# Editing a nanobody against a HicB-like antitoxin

The target is a bacterial protein containing a HicB-like antitoxin domain.

Target sequence: MIDLPYSLVIEATEDPTFFGFYSPELEGFTGVGHSVEDCLYQARWGMREHVELLRGRSLPVPPESPDPVVTLRNESRPSVA

Starting nanobody, numbered sequentially along the chain: EVQLLESGGGEVQPGGSLRLSCAASGFTFRNYAMSWYRQAPGKQREWVSTIYYLGRTKYAESVKGRFTISRDNAKNTLYLQMSSLRAEDTAVYYCAKARSKLTALPEEEDYDYWGQGTLVTVKP

Backbone model:
């Protein structure tokens, strides 16, 4: 069971031990991990920490996702043309 | 020790272009979001743009479509390509390193190291 309060995007890179992640629902929440499992572990703790930071600054806290989704995809490459 | 060194500022005519660079050292550059801020004379420092680890970007509304933030992780360098410059873009531009690997909001308190700034002047 995926137990996250918000959806998560995990991005794989050419380095098999370097992944990035963010949430489309949490502005400014981001991170890197050495595996998919590491990213999920960090996101479970990190999303809660991010929400606490928003509350401590009296910034809006987005409503929790009713059906959070974890997406794994390759990193986006910048378009040069 | 963390060091950030901006360069590329100068004088330009309205409608002109400049590219700013920020050389970073003393930390694992690719792990952190990086931001540009600017401060015009007599004004508070304002957020310009943020780039995240893998090239996701965000921009202040006042610069969208005119400025492009980018990074070269192999060279530990952050860039700001500025186009269609206006008089209101005149400011000292600072690069800033996010304090946390997990959070980089446009709030100044999310950034723990700052460069000394580079001056951009758009002539009247």
């Amino acid at each position: 069971m995926i137990d996250l309060p918000y959806s998560l995007v995990i991005e794989a890179t050419e380095d098999p031990t370097f992944f990035g992640f963010y949430s489309p629902e949490l502005e400014g929440f981001t991170g890197v991990g050495h595996s998919v499992e590491d990213c999920l572990y960090q996101a479970r703790w990190g999303m809660r920490e991010h929400v606490e930071l928003l509350r401590g600054r009296s910034l809006p806290v987005p409503p929790e996702s009713p059906d959070p989704v974890v997406t794994l995809r390759n990193e986006s490459r910048p378009s040069v043309a | 020790e963390v060091q950030l060194l901006e360069s590329g500022g100068g004088e330009v005519q309205p409608g002109g272009s400049l590219r700013l660079s920020c050389a970073a050292s003393g930390f694992t550059f690719r792990n952190y979001a990086m931001s540009w801020y600017r401060q015009a004379p007599g004004k508070q420092r304002e957020w310009v743009s943020t780039i995240y680890y893998l090239g996701r970007t965000k921009y202040a509304e006042s610069v969208k479509g005119r400025f492009t933030i980018s990074r070269d992780n192999a060279k530990n360098t952050l860039y700001l390509q500025m186009s269609s410059l206006r008089a209101e873009d005149t400011a000292v531009y600072y690069c800033a390193k996010a304090r946390s690997k997990l959070t980089a909001l446009p709030e100044e308190e999310d950034y723990d190291y700052w460069g000394q700034g580079t001056l951009v002047t758009v002539k009247p």

All structures and binding outcomes here are computed predictions, and none comes from an experiment.

## Candidate 1: L102M

Leu102, in the binder's CDR3, rests against target Phe21 and Trp45 and shares a backbone hydrogen bond with Thr30. The predicted binding call for L102M is no change. Methionine keeps that bond and Phe21 but trades Trp45 for Phe29, Thr30, Gln42 and Gly46, apparently an even exchange. The starting design stays.

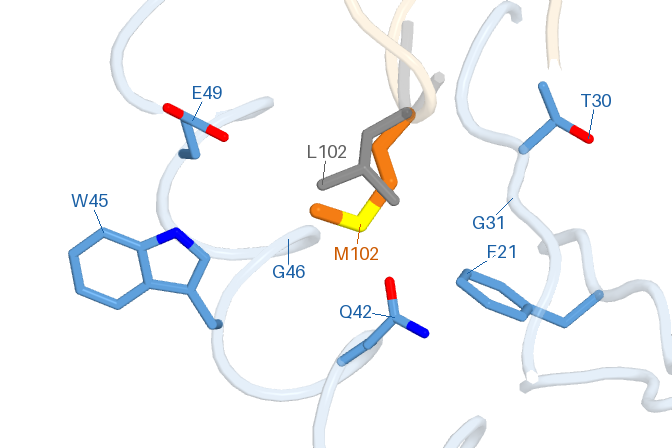
L102M near target Phe21, Gln42 and Trp45, with the old side chain gray, the new one orange and target residues blue. These views use one predicted model apiece and draw its polar contacts as dashes; only those that persist from model to model count as bonds in the text.

## Candidate 2: N31V

Asn31 in CDR1 touches target Val32. For the N31V variant, predicted affinity holds steady. Valine adds target Phe18, while binder Thr103 loses target Leu53, so the changes may cancel. Asn31 stays.

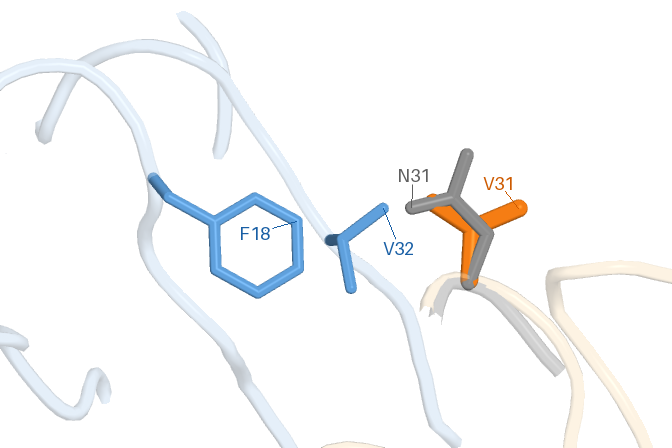
N31V beside target Phe18 and Val32.

## Candidate 3: A104N

Ala104 in CDR3 forms a backbone hydrogen bond with target Gly28. Variant A104N is predicted to preserve affinity. Asparagine gives up that bond, bonds to target His50 and touches Leu53. Binder Thr103 loses His50 and takes over Leu102's backbone bond to target Thr30. The loop seems merely to redistribute its contacts, and Ala104 stays.

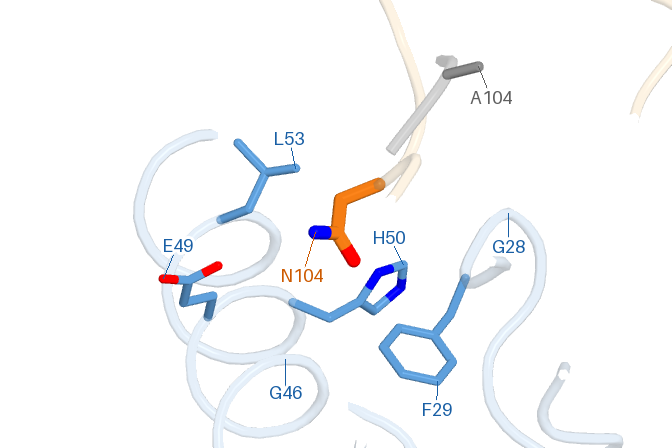
A104N near target Gly28, His50 and Leu53, with the old binder laid onto the new pose.

## Candidate 4: L105H

Leu105 in CDR3 lies against target Gly28 and His50. One would expect the L105H variant to bind more weakly than the best design so far. Histidine keeps both contacts and adds a hydrogen bond to the backbone of target Glu27. Shielding a polar ring from water may cost more than that bond returns, and the edit is dropped.

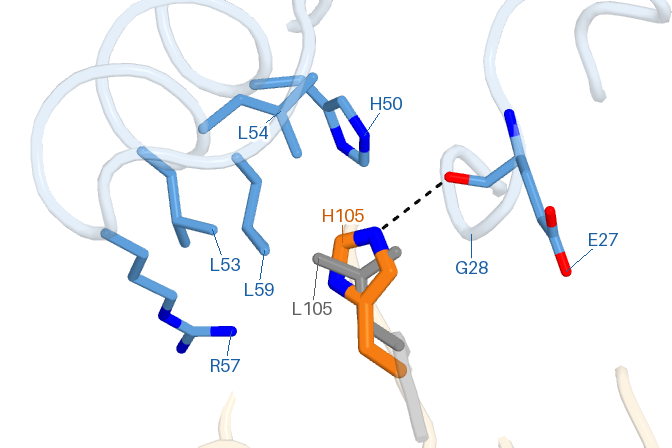
L105H beside target Glu27, Gly28 and His50.

## Candidate 5: L102I

This edit replaces the binder leucine that meets target Phe21 and Trp45 with its isomer. Computed affinity after L102I stands about level with that of the best design so far. Isoleucine keeps the backbone bond to target Thr30 and touches Gly46 instead of the rings, suggesting that leucine's aromatic contacts are replaceable. The edit is not kept.

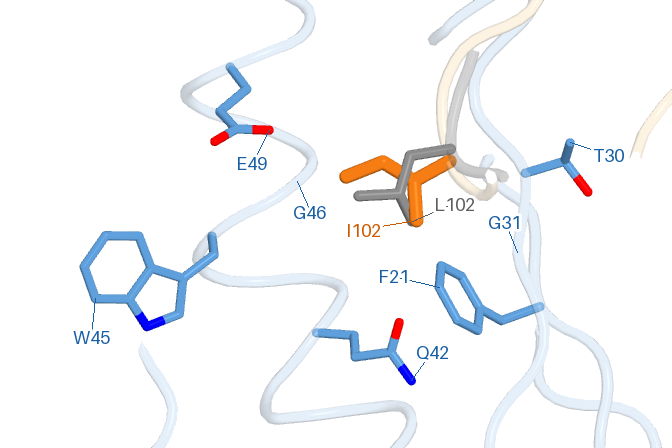
L102I among target Phe21, Thr30, Trp45 and Gly46.

## Candidate 6: E109L

Glu109 in CDR3 lies along target Arg57 and forms a salt bridge with it. The model suggests that E109L leaves affinity about where it was. Leucine only grazes Arg57, but binder Asp110 also pairs with that arginine, which may make the lost bridge dispensable. Glu109 stays.

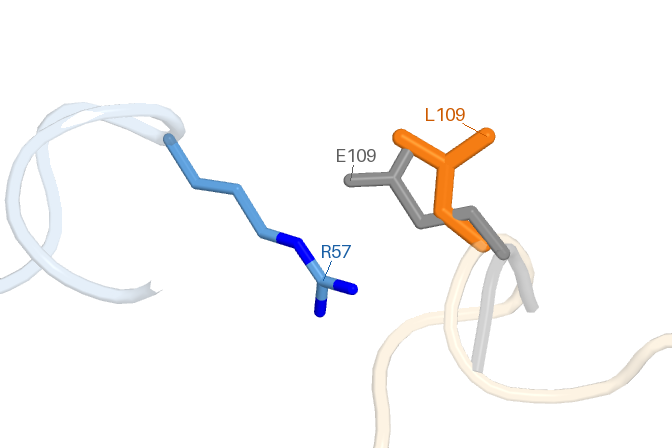
E109L beside target Arg57.

## Candidate 7: L54W

Leu54 in CDR2 contacts target Glu11, Thr13 and Glu75. The predicted binding call for L54W is a gain. Tryptophan exchanges Glu11 for Phe18, keeps the others and hydrogen-bonds to Glu75. Its broad ring and NH donor plausibly suit this mixed aromatic and acidic patch. The L54W variant becomes the best design so far.

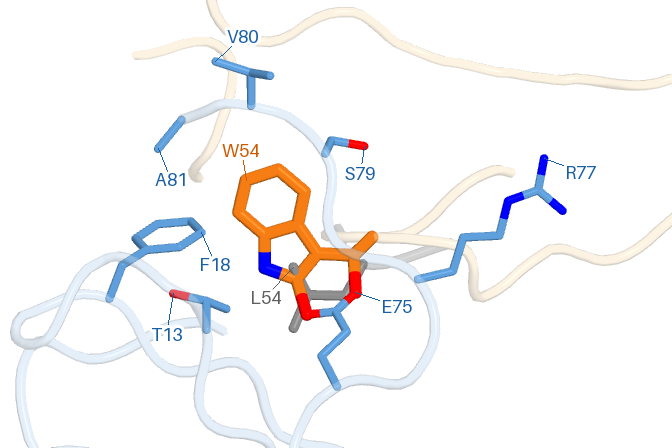
L54W among target Thr13, Phe18 and Glu75.

## Candidate 8: R30I

Arg30 in CDR1 forms a salt bridge with target Asp15 and leans on Phe18. For the R30I variant, predicted affinity declines. Isoleucine keeps only Phe18, and CDR2 contacts shift: binder Tyr53 gains target Phe18 but loses Phe21 and its bond to Glu11, while binder Trp54 trades target Thr13 for Tyr22. A side chain branched near the backbone may unsettle these neighbours. Arg30 stays.

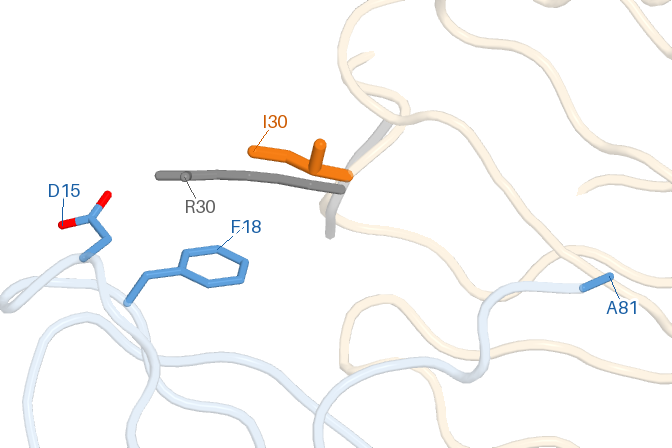
R30I beside target Asp15 and Phe18.

## Candidate 9: R30V, N31D, Y53R and E107V

In CDR1, Arg30 meets target Asp15 and Phe18, and Asn31 meets target Val32. Tyr53 in CDR2 bonds to target Glu11 and touches Gly20, Phe21 and Val32, while Glu107 in CDR3 brushes target Arg57. The combined variant is predicted to lower affinity.

Binder Val30 and Asp31 make no lasting contact, Arg53 retains only target Val32, and Val107 remains peripheral. Binder Trp54 shifts from target Glu75 toward Glu11, Gly20 and Phe21, and binder Leu102 loses Phe21. Thinner packing could explain the decline, but no single edit can be blamed. None is kept.

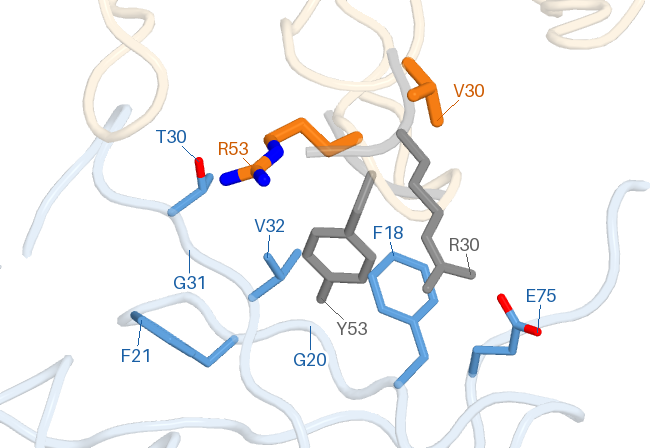
Y53R and R30V near target Phe18, Phe21 and Val32.

## Candidate 10: Y52W, L102Y, T103R and D110S

Tyr52 in CDR2 touches target Thr30. In CDR3, Leu102 meets target Phe21, Trp45 and Thr30; Thr103 bonds to target His50 and touches Leu53; and Asp110 pairs with target Arg57. One would expect this variant to bind far more weakly than the best design so far. The binder cannot be placed reliably, so contacts cannot explain the loss. Several bulkier side chains may crowd the interface together. The set is dropped.

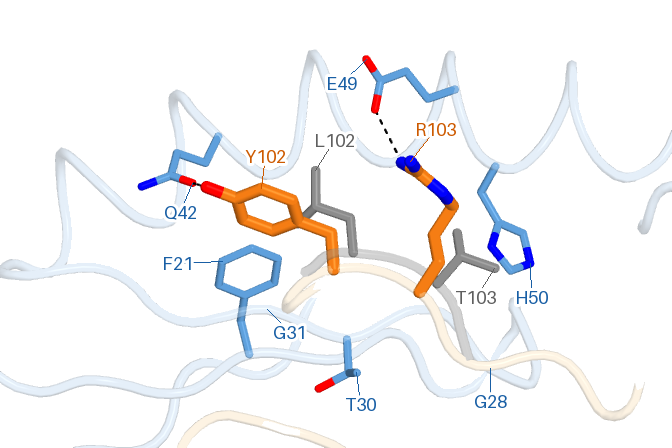
L102Y and T103R with target Phe21, Thr30, Gln42 and His50.

## Candidate 11: L102Y

Binder Leu102, against target Phe21 and Trp45, now changes alone. Computed affinity after L102Y stands above that of the best design so far. Tyrosine keeps both rings and the backbone bond to target Thr30, adds Phe29, Gln42 and Gly46, and hydrogen-bonds to Gln42. Methionine reaches similar residues without benefit, so the added polar bond may be what matters. L102Y is carried forward with L54W, showing that a losing combination can hide a useful edit.

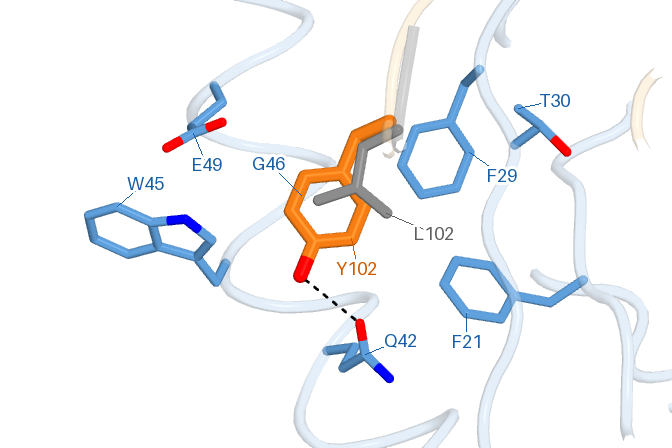
L102Y among target Phe21, Phe29, Gln42 and Trp45.

## Candidate 12: R30Q

Binder Arg30 still engages target Asp15 and Phe18. The model suggests that R30Q leaves affinity essentially unchanged. Glutamine keeps Phe18 without the salt bridge, so losing that bridge is unlikely to explain the isoleucine result by itself. The edit is not kept.

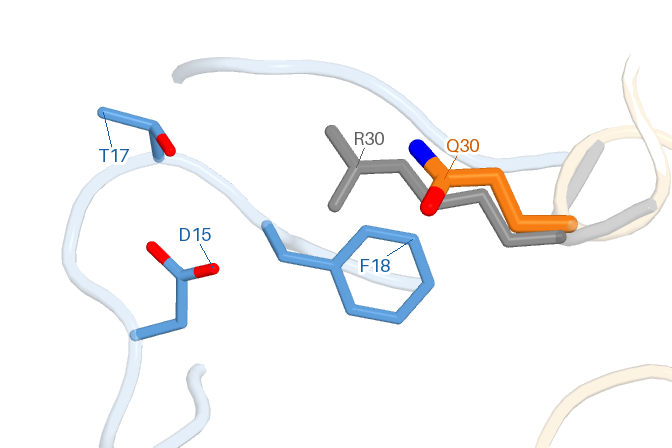
R30Q near target Asp15, Thr17 and Phe18.

## Candidate 13: R30Y

An aromatic ring now replaces the same arginine beside target Asp15 and Phe18. The predicted binding call for R30Y is no change. Tyrosine loses the bridge and touches target Phe18 and Val32, while binder Asn31 loses Val32, so one contact seems simply to change hands. Arg30 stays.

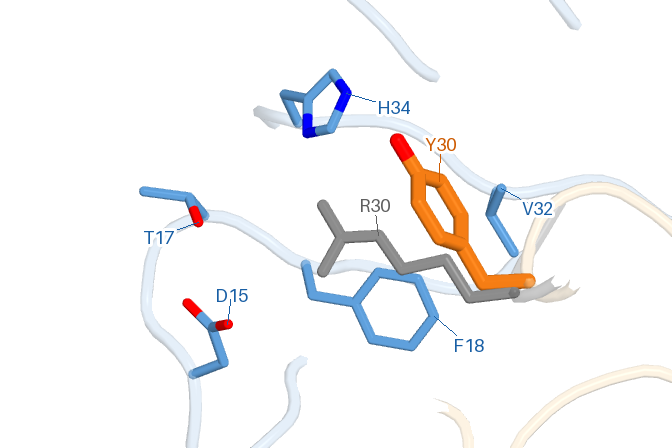
R30Y near target Asp15, Phe18 and Val32.

## Candidate 14: Y53P, W54L, S100T and T103S

In CDR2, Tyr53 bonds to target Glu11 and touches Gly20, Phe21 and Val32, while Trp54 covers target Thr13, Phe18 and Glu75. In CDR3, Ser100 skims target Glu49, and Thr103 meets target His50 and Leu53. For this variant, predicted affinity improves.

Pro53 sits against target Thr30 and Val32, and the restored Leu54 spans target Glu11, Thr13, Phe18, Phe19 and Gly20. Thr100 remains marginal, and Ser103 keeps only the hydrogen bond to His50. Binder Leu105 gains contact with His50, while binder Arg99 comes near the likewise positive target Arg57. Proline may stiffen CDR2 and make room for leucine, although no edit is isolated. All four are carried forward.

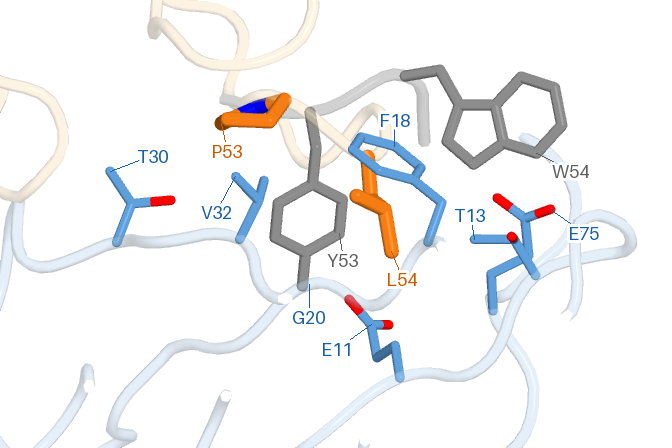
W54L and Y53P near target Glu11, Phe18, Thr30 and Val32.

## Candidate 15: K101W

Lys101 in CDR3 scarcely reaches target Thr30 and Gly31. Variant K101W is predicted to preserve affinity. Tryptophan contacts target Phe21, Gly31, Gln42, Trp45 and Gly46. Binder Tyr102 trades Phe21 and its Gln42 bond for Trp45 and His50, and binder Leu105 loses target Gly28. The adjacent rings probably compete for one surface. Lys101 stays.

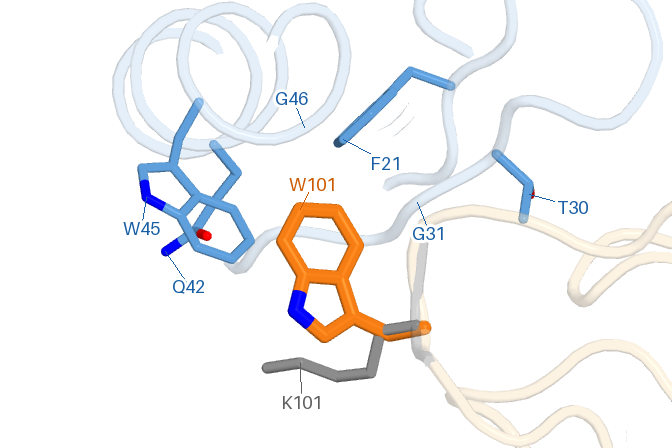
K101W among target Phe21, Gly31, Gln42 and Trp45.

## Candidate 16: L105D

Binder Leu105 rests on target Gly28 and His50. One would expect the L105D variant to bind more weakly than the best design so far. Aspartate makes only glancing contact with them, and binder contacts around target Glu27 and Arg57 rearrange. As with histidine, the likely cost is putting a polar group where a nonpolar one fits. Leu105 stays.

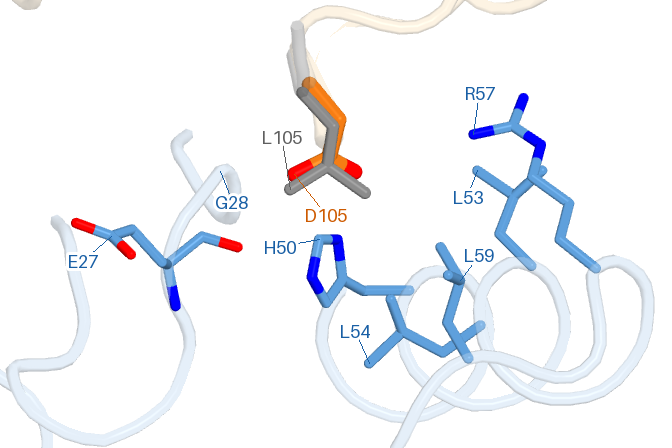
L105D near target Glu27, Gly28, His50 and Arg57.

## Candidate 17: Y102N

Binder Tyr102 touches target Phe21, Gln42 and Gly46, with hydrogen bonds to Gln42 and the Thr30 backbone. Computed affinity after Y102N stands about level with that of the best design so far. Asparagine loses Phe21 and Gln42, keeps Gly46 and the backbone pairing, and adds its own bond to the Thr30 backbone. One polar bond may substitute for another. Tyr102 stays.

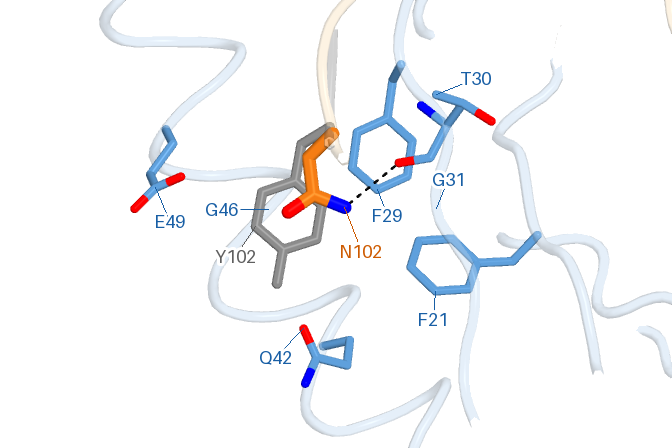
Y102N among target Phe21, Thr30, Gln42 and Gly46.

## The final design and what the target favors

The best design overall is candidate 14, which differs from the start by Y53P, S100T, L102Y and T103S. It is predicted to bind far better than the starting nanobody, with a confidently modelled interface.

Final sequence: EVQLLESGGGEVQPGGSLRLSCAASGFTFRNYAMSWYRQAPGKQREWVSTIYPLGRTKYAESVKGRFTISRDNAKNTLYLQMSSLRAEDTAVYYCAKARTKYSALPEEEDYDYWGQGTLVTVKP

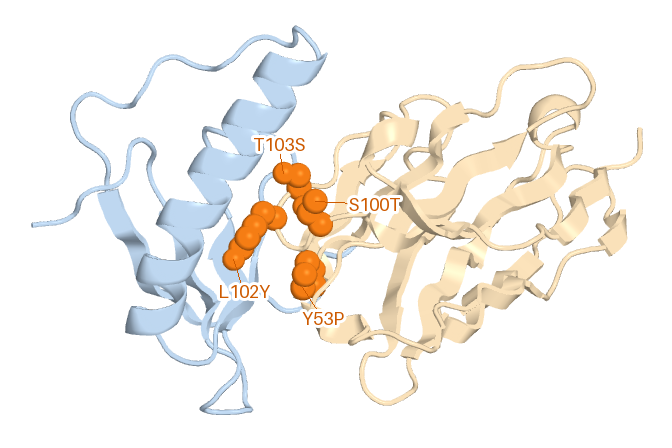
The final complex, with the target pale blue, the binder pale orange and side chains that differ from the start as orange spheres.

The predictions favor a CDR3 whose backbone at positions 102 and 104 pairs with target Thr30 and Gly28. Binder position 102 does best with a side chain that adds a hydrogen bond, as tyrosine and asparagine do. A small hydroxyl residue at 103 bonds to target His50, and nonpolar leucine at 105 lies alongside. In CDR2, the predictions favor covering target Thr13 and Phe18, with either Trp54 or, in the best design, Leu54 beside Pro53.

The salt bridges from binder positions 30 and 109 each appear dispensable, and extra bulk at 101 brings no predicted gain. The predictions disfavor histidine or aspartate at 105 and isoleucine at 30, along with the combined edits that strip CDR1 and CDR2 contacts or enlarge positions 52, 102 and 103 at once.